Fitting a nanobody to a helix-turn-helix regulator from Priestia

How do you grip a surface that is oily and charged at once? On this helix-turn-helix transcriptional regulator from Priestia, hydrophobic helical side chains lie among arginines and glutamates, beside a loop at the start of the chain. A binder has to cover the nonpolar patches without stranding those charges away from water.

The target, possibly one domain of the full protein: MKEFKLRGKVVRMARILKSIKGRELADRTGISYRYLSKIELEERSVSVRNEFKLIREFRELGISEAELLALTLIVNYQKSEVQ

The starting nanobody (VHH), 126 residues long: QVQLVESGGGLVQAGDSLRLSCAASGRTFSINVMAWFRQAPGKEREFVAAINWSGGTTYYADSVRGRFTISKDNAKNTVNLRMNSLKSEDTAIYYCAASELLLLFRPYYSEGYDYWGQGTQVTVSS

A model of the two together, with the target as the first chain:
Amino acid sequence: MKEFKLRGKVVRMARILKSIKGRELADRTGISYRYLSKIELEERSVSVRNEFKLIREFRELGISEAELLALTLIVNYQKSEVQ
Amino acid sequence: QVQLVESGGGLVQAGDSLRLSCAASGRTFSINVMAWFRQAPGKEREFVAAINWSGGTTYYADSVRGRFTISKDNAKNTVNLRMNSLKSEDTAIYYCAASELLLLFRPYYSEGYDYWGQGTQVTVSS
Repeated sequence: MKEFKLRGKVVRMARILKSIKGRELADRTGISYRYLSKIELEERSVSVRNEFKLIREFRELGISEAELLALTLIVNYQKSEVQ
Repeated sequence: QVQLVESGGGLVQAGDSLRLSCAASGRTFSINVMAWFRQAPGKEREFVAAINWSGGTTYYADSVRGRFTISKDNAKNTVNLRMNSLKSEDTAIYYCAASELLLLFRPYYSEGYDYWGQGTQVTVSS
């Protein structure tokens, strides 16, 4: 089965696109601000539990799953990512 | 709120077929995906099958590929699981689950589902 994962770069892009502060997103999701920052820099992986927390909070903030997918496709299309 | 009620479980012999149903009630307009999970004694709950409500796209675990069919009944807000060629390893409690998310990423994880039924027992004897 094909599986599509939420990337930390996409979390950062989506948050900035909606002008949401990192600390605000951390508070909404219950993910510590320090850990969320590492996720966004892709220094830490996103657990399945935290992935669904982020997806649900982005939906409440007006960013749909389809929009997150579109951002992911853009990030993965970059030459350094397409290998 | 959404309530899910499973039915159709029972005792059958290996090779038999069985049909499970899951009826949804309440704020069902918010549901985008419905699924079946199962849990055998001493094992973790595992994904079986899912269906996207609007488009009808289906997903299956590899262990049930070609044997199980998930479908929806538009008139009754019901999802069915037809289980053919049953094996003893299919013995489990089968749970209906529903999600308000589209689950475009990962429909296979229980963390993506908001509502759960109480389960129905399926027992396959040899």

Numbering runs sequentially along each chain and follows no antibody scheme. Every structure and outcome here is computed, with binding judged from how predicted complexes score, and nothing is measured. The starting design, our first lead, meets the target through its CDR3 loop. Each candidate makes one change to the current lead and is compared with it.

1. The change p.Gly112Trp puts the largest side chain on a CDR3 glycine whose backbone hydrogen-bonds to the target's Arg56. Predicted affinity falls sharply. No reliable binding arrangement emerges, perhaps because the loop runs too close to the target's helix here to admit an indole ring.

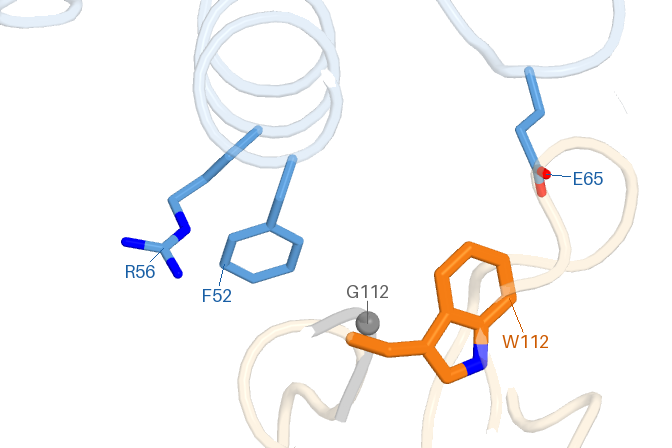
Close-up of p.Gly112Trp, with the old side chain in gray, the new one in orange and the target's Phe52, Arg56 and Glu65 in blue. These views use one predicted model apiece and draw its polar contacts as dashes; some don't hold up in repeat predictions, and the text doesn't count them.

2. CDR3's Arg106 lies against the target's Glu3, Lys5, Glu51 and Phe52, forming salt bridges with both glutamates despite the like charge of Lys5. With p.Arg106Leu, the candidate is expected to be a weaker binder. Leucine keeps contact with Glu51 and Phe52, but the bridges vanish, as does the backbone hydrogen bond between the binder's Phe105 and the target's Phe4. Pairing with the acids probably matters more than escaping the lysine.

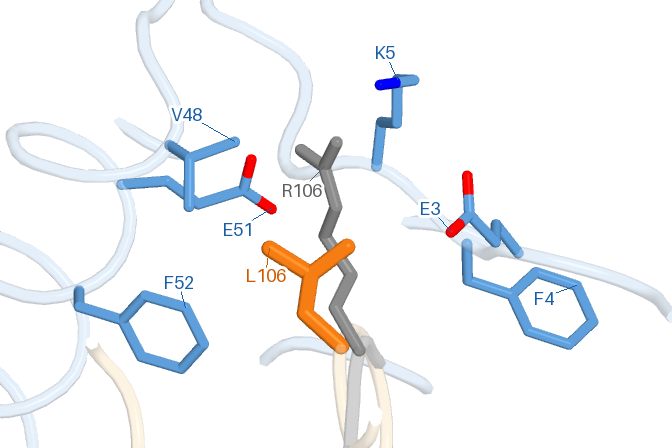
The change p.Arg106Leu among target residues Glu3, Phe4, Lys5, Val48, Glu51 and Phe52.

3. In p.Gly112Ile, a branched aliphatic residue replaces the glycine that bonds to the target's Arg56. The candidate is far inferior by the score, and the model cannot place it with confidence. Branching next to the backbone restricts its angles, which this stretch of loop may not tolerate.

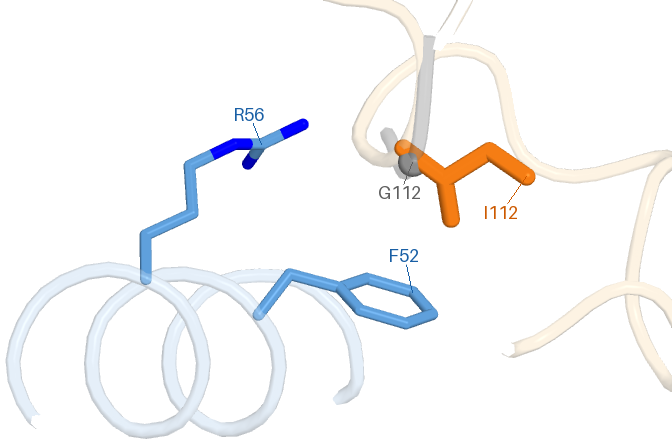
Position 112 with p.Gly112Ile, beside the target's Phe52 and Arg56.

4. Leu102 in CDR3 rests against the target's Glu65 and hydrogen-bonds to it through the backbone. After p.Leu102His, predicted affinity is essentially unchanged, and the current lead stays. Histidine preserves the backbone bond and trades the packing for another hydrogen bond to Glu65. The backbone may be what counts most here.

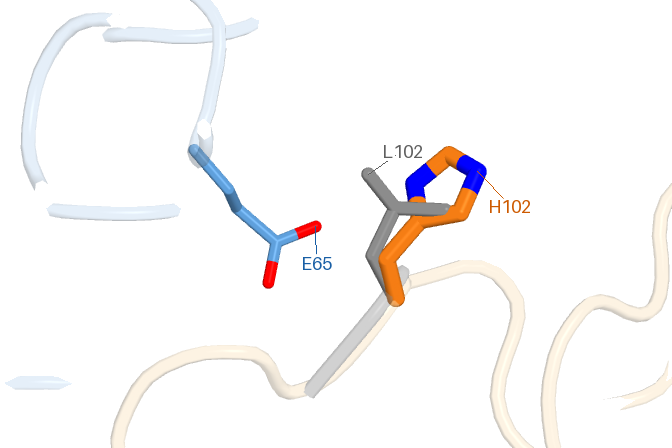
The change p.Leu102His next to the target's Glu65.

5. The change p.Tyr113Asp swaps a CDR3 aromatic that only grazes the target's Arg56 for a small acid. This candidate is expected to be a much weaker binder, and its docking is uncertain. So slight a contact does not explain the result; the tyrosine may instead support the loop's own fold.

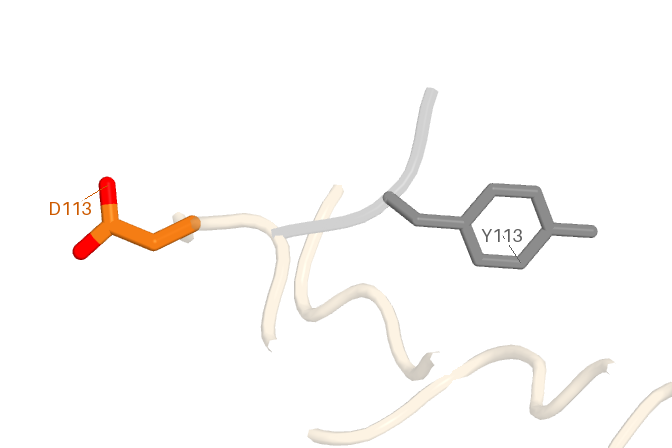
The change p.Tyr113Asp, with the variant overlaid on the earlier design's pose and no target residue near enough to draw.

6. CDR3's Leu103 touches the target's Phe52 while its backbone hydrogen-bonds to Glu65. Predicted affinity falls with p.Leu103Tyr. The complex can no longer be modelled with confidence, so new contacts are unknown, but a long, rigid ring may fit poorly where leucine sits.

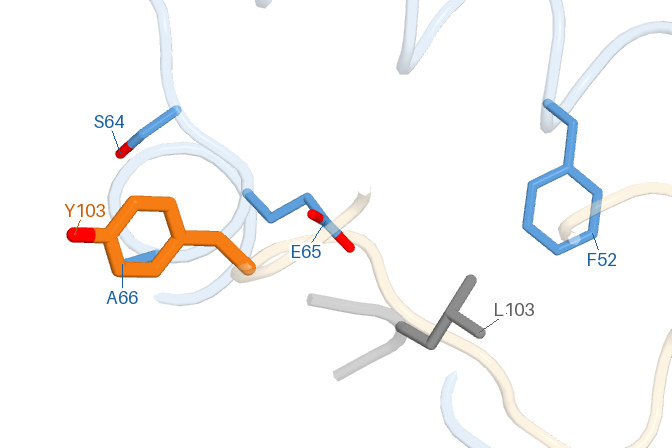
The p.Leu103Tyr variant superimposed on the earlier design's pose, with target residues Phe52, Ser64, Glu65 and Ala66.

7. One residue along, p.Leu104Tyr replaces a leucine that meets the target's Glu65 through both packing and a backbone hydrogen bond. The candidate is superior by the score and becomes the current lead. Tyrosine gives up that bond but spreads across the target's Glu65, Ala66 and Leu69. Backbone pairing with the target's Phe4 passes from the binder's Phe105 to Tyr104 and Arg106, and the binder's Tyr108 now reaches the target's Glu3. Broader helix coverage and the rearranged pairing plausibly both help.

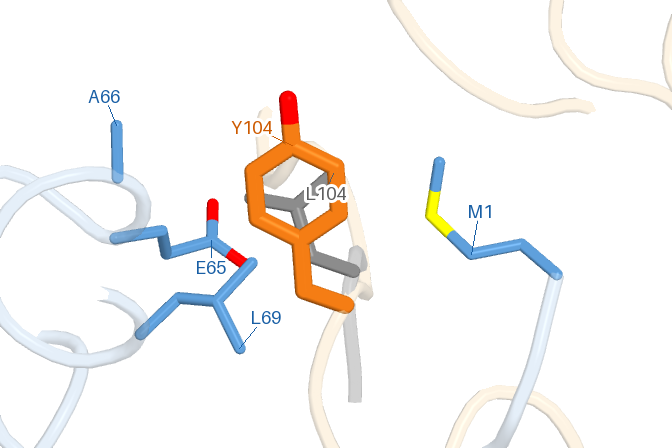
The change p.Leu104Tyr with the target's Met1, Glu65, Ala66 and Leu69.

8. In the current lead, CDR3's Leu101 nestles among the target's Phe52, Ile55, Arg56 and Glu65. The change p.Leu101Gln offers similar size with a polar tip. Predicted affinity drops steeply, and no dependable complex is found. Burying an amide against phenylalanine and isoleucine probably costs hydrogen bonds to water without replacing them.

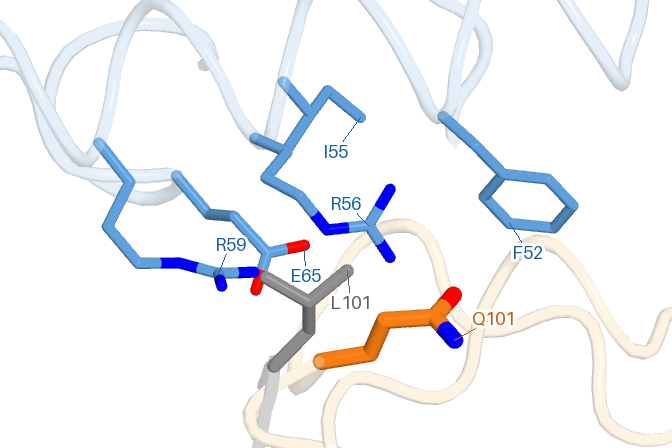
The change p.Leu101Gln amid target residues Phe52, Ile55, Arg56, Arg59 and Glu65.

9. The change p.Arg106Glu reverses the charge of a residue that bridges the target's Glu3 and Glu51, contacts Lys5 and Phe52, and now pairs with the backbone of Phe4. The result is expected to be a far weaker binder, with no trustworthy placement. Repulsion from the glutamates likely outweighs any attraction to Lys5, consistent with the smaller penalty for neutral leucine.

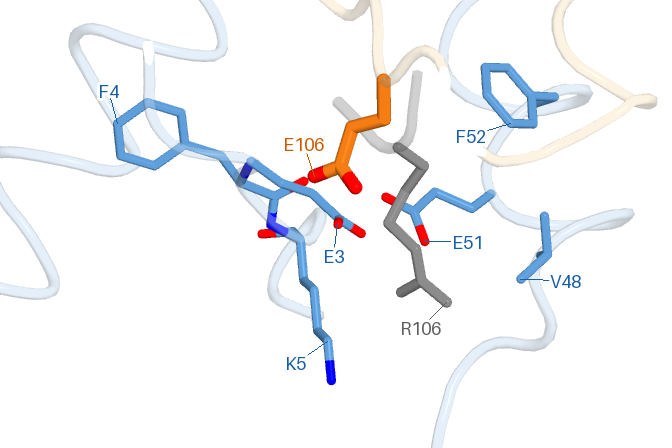
The p.Arg106Glu variant laid over the earlier design's pose, near the target's Glu3, Phe4, Lys5, Val48, Glu51 and Phe52.

10. With p.Gly112Val, a more compact branched side chain takes the place of the glycine bonded to the target's Arg56. By the score, it is greatly inferior, and its position on the target is unresolved. Tryptophan, isoleucine and valine faring alike suggests that this spot needs glycine's tiny size, its backbone freedom, or both.

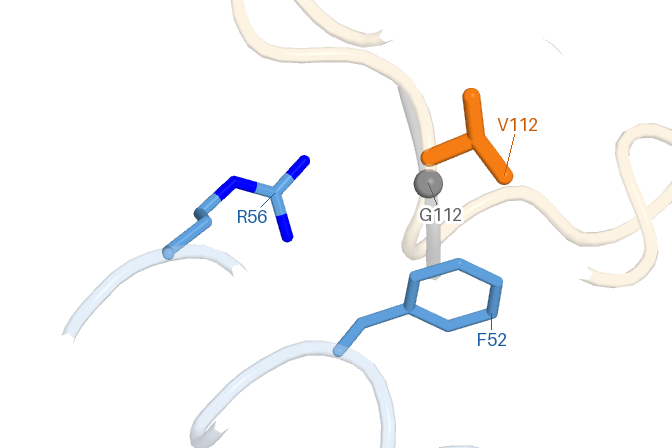
The change p.Gly112Val alongside the target's Phe52 and Arg56.

11. Over in CDR2, the binder's Tyr59 just brushes the target's Met1. Predicted affinity rises with p.Tyr59Leu, which is carried forward into the current lead. Leucine makes proper contact with the methionine, probably because its smaller, nonpolar side chain settles more easily against that flexible, oily partner.

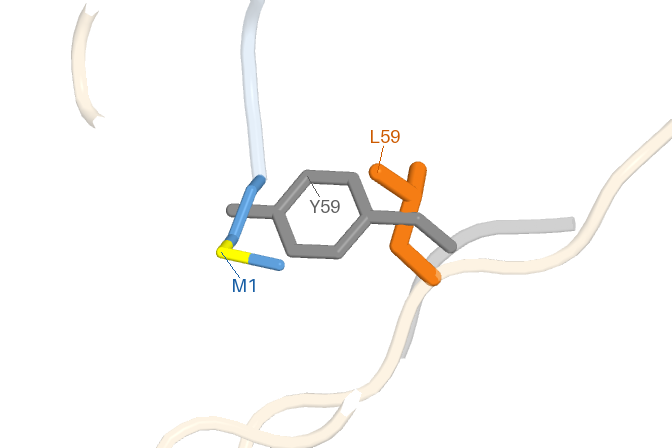
The change p.Tyr59Leu beside the target's Met1.

12. CDR3's Tyr108 leans on the target's Glu3, and p.Tyr108Lys puts a positive charge there. The candidate is expected to be a stronger binder and takes over as the current lead. Lysine keeps the contact and adds a salt bridge to Glu3. The binder's Leu59 also reaches Glu3, its Val33 in CDR1 touches the target's Met1, and its Thr58 pairs backbone to backbone with Met1. Two salt bridges go, from the binder's Arg106 to Glu3 and from its Glu100 to the target's Arg59. A closer hold on the target's first residues seems to outweigh them.

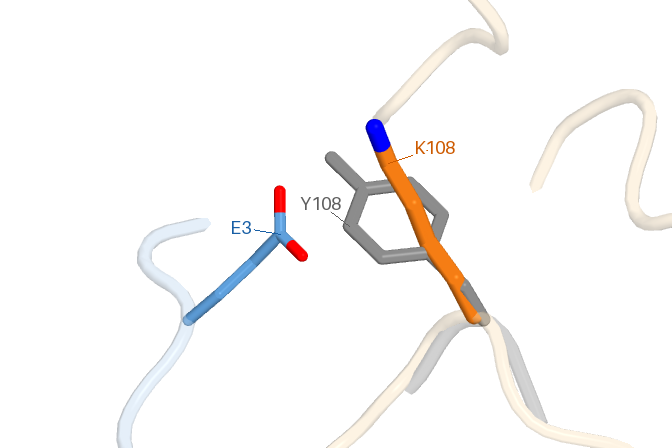
The change p.Tyr108Lys facing the target's Glu3.

13. Next door, p.Pro107Trp replaces a proline that sits against the target's Glu3. Predicted affinity falls a long way. Tryptophan hardly reaches Glu3, and although the binder's Arg106 regains its bridge to that glutamate, Val33 and Thr58 lose the target's Met1 and Leu59 loses Glu3. Proline's compact, rigid ring may shape CDR3 so that the start of the target chain can lie against the other loops.

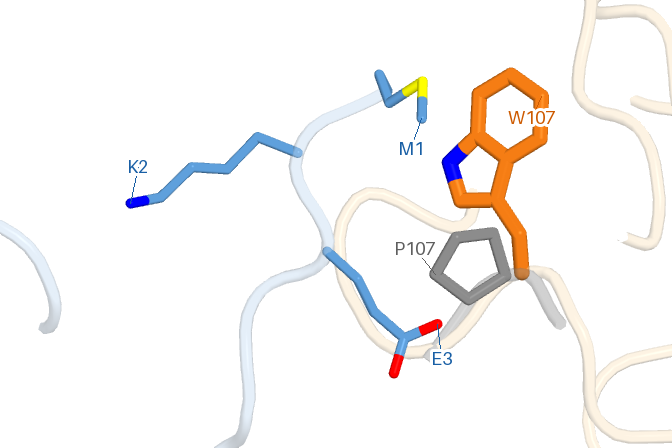
The change p.Pro107Trp near target residues Met1, Lys2 and Glu3.

14. The binder's Leu59 now contacts the target's Met1 and Glu3, and p.Leu59Tyr restores the original residue with Lys108 present. This candidate is far inferior by the score. The binder shifts, tyrosine only skims Met1, and Val33 and Thr58 let go of it. CDR3 gains some contacts, including Glu100's bridge to the target's Arg59, but its Leu101 loses the target's Ile55. The ring likely obstructs the close fit around Met1.

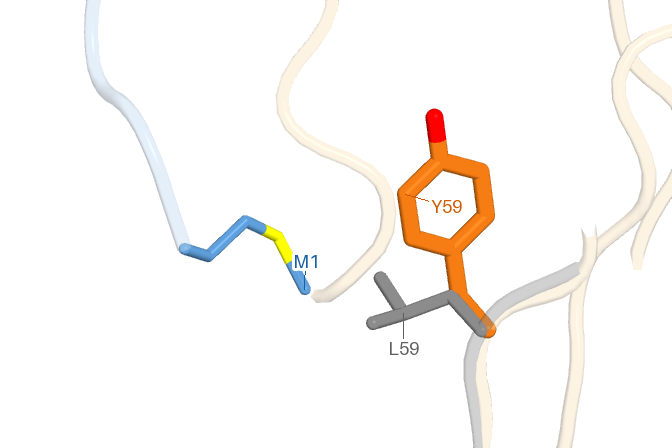
The change p.Leu59Tyr by the target's Met1, with the old binder superimposed on the new pose.

15. The change p.Leu59Phe puts a ring without a hydroxyl in place of the leucine touching the target's Met1 and Glu3. It is expected to be a weaker binder. Phenylalanine keeps Met1 but not Glu3, the binder's Val33 and Thr58 lose Met1, and its Lys108 no longer nestles against Glu3. Aromatic bulk itself appears unwelcome, with tyrosine's hydroxyl perhaps adding to the cost.

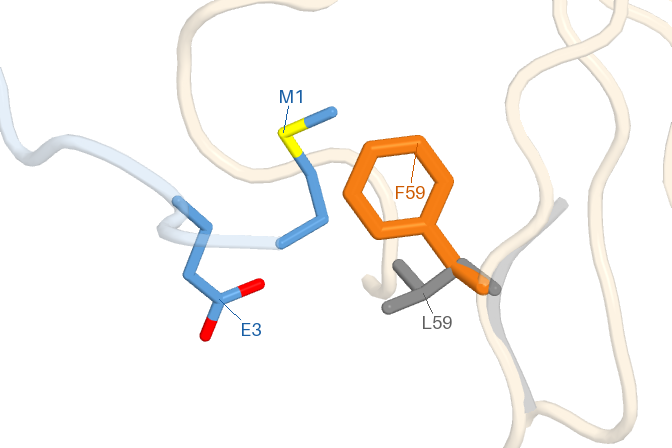
The change p.Leu59Phe with the target's Met1 and Glu3.

16. Tyr109 in CDR3 covers the target's Val48, and p.Tyr109Trp enlarges its ring. Predicted affinity drops heavily. Tryptophan still meets Val48, but the binder's Leu59 and Lys108 both lose the target's Glu3, salt bridge included. The larger ring probably disturbs the neighboring contacts.

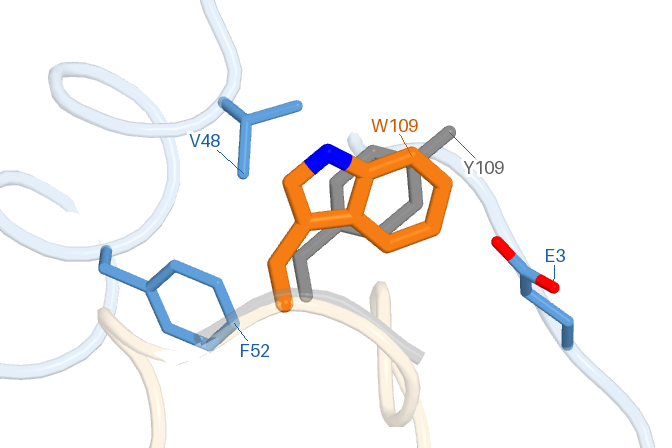
The change p.Tyr109Trp with target residues Glu3, Val48 and Phe52.

The best design overall is candidate 12, which carries p.Leu104Tyr, p.Tyr59Leu and p.Tyr108Lys. It is expected to be a much stronger binder than the starting nanobody, and its interface is predicted with confidence.

Its sequence: QVQLVESGGGLVQAGDSLRLSCAASGRTFSINVMAWFRQAPGKEREFVAAINWSGGTTLYADSVRGRFTISKDNAKNTVNLRMNSLKSEDTAIYYCAASELLLYFRPKYSEGYDYWGQGTQVTVSS

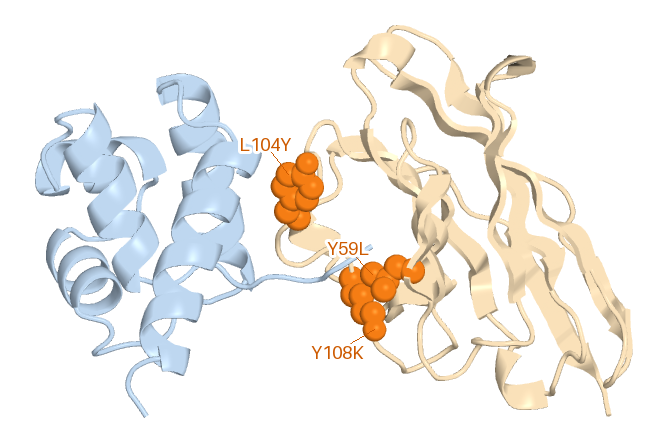
The whole final complex, with the target in pale blue, the binder in pale orange and side chains that differ from the start as orange spheres.

So what does this target want? The predictions favor a hydrophobic CDR3 core on its helices. The binder's Leu101 and Leu103 cover the target's Phe52, while Tyr104 spans Glu65, Ala66 and Leu69. The binder's Phe105, never varied here, reaches from the target's Phe4 and Leu6 to Ile55, Leu68, Leu69 and Thr72. Backbone hydrogen bonds to the target's Phe4, Glu65 and Arg56 secure the loop, and binder position 102 accepts either leucine or histidine.

Around that core, they favor complementary charge: the binder's Arg106 for the target's Glu51, and Lys108 for Glu3, with the untested Asp114 also pairing with Arg56. Leucine at binder position 59 appears to let Val33 and Thr58 close in on the target's Met1.

The models argue for keeping the binder's Pro107, Tyr109, Gly112 and Tyr113. They disfavor aromatic rings at 59, 103 and 107, a larger ring at 109, a polar amide at 101, loss of the positive charge at 106, an acid at 113, and branched or bulky side chains at 112.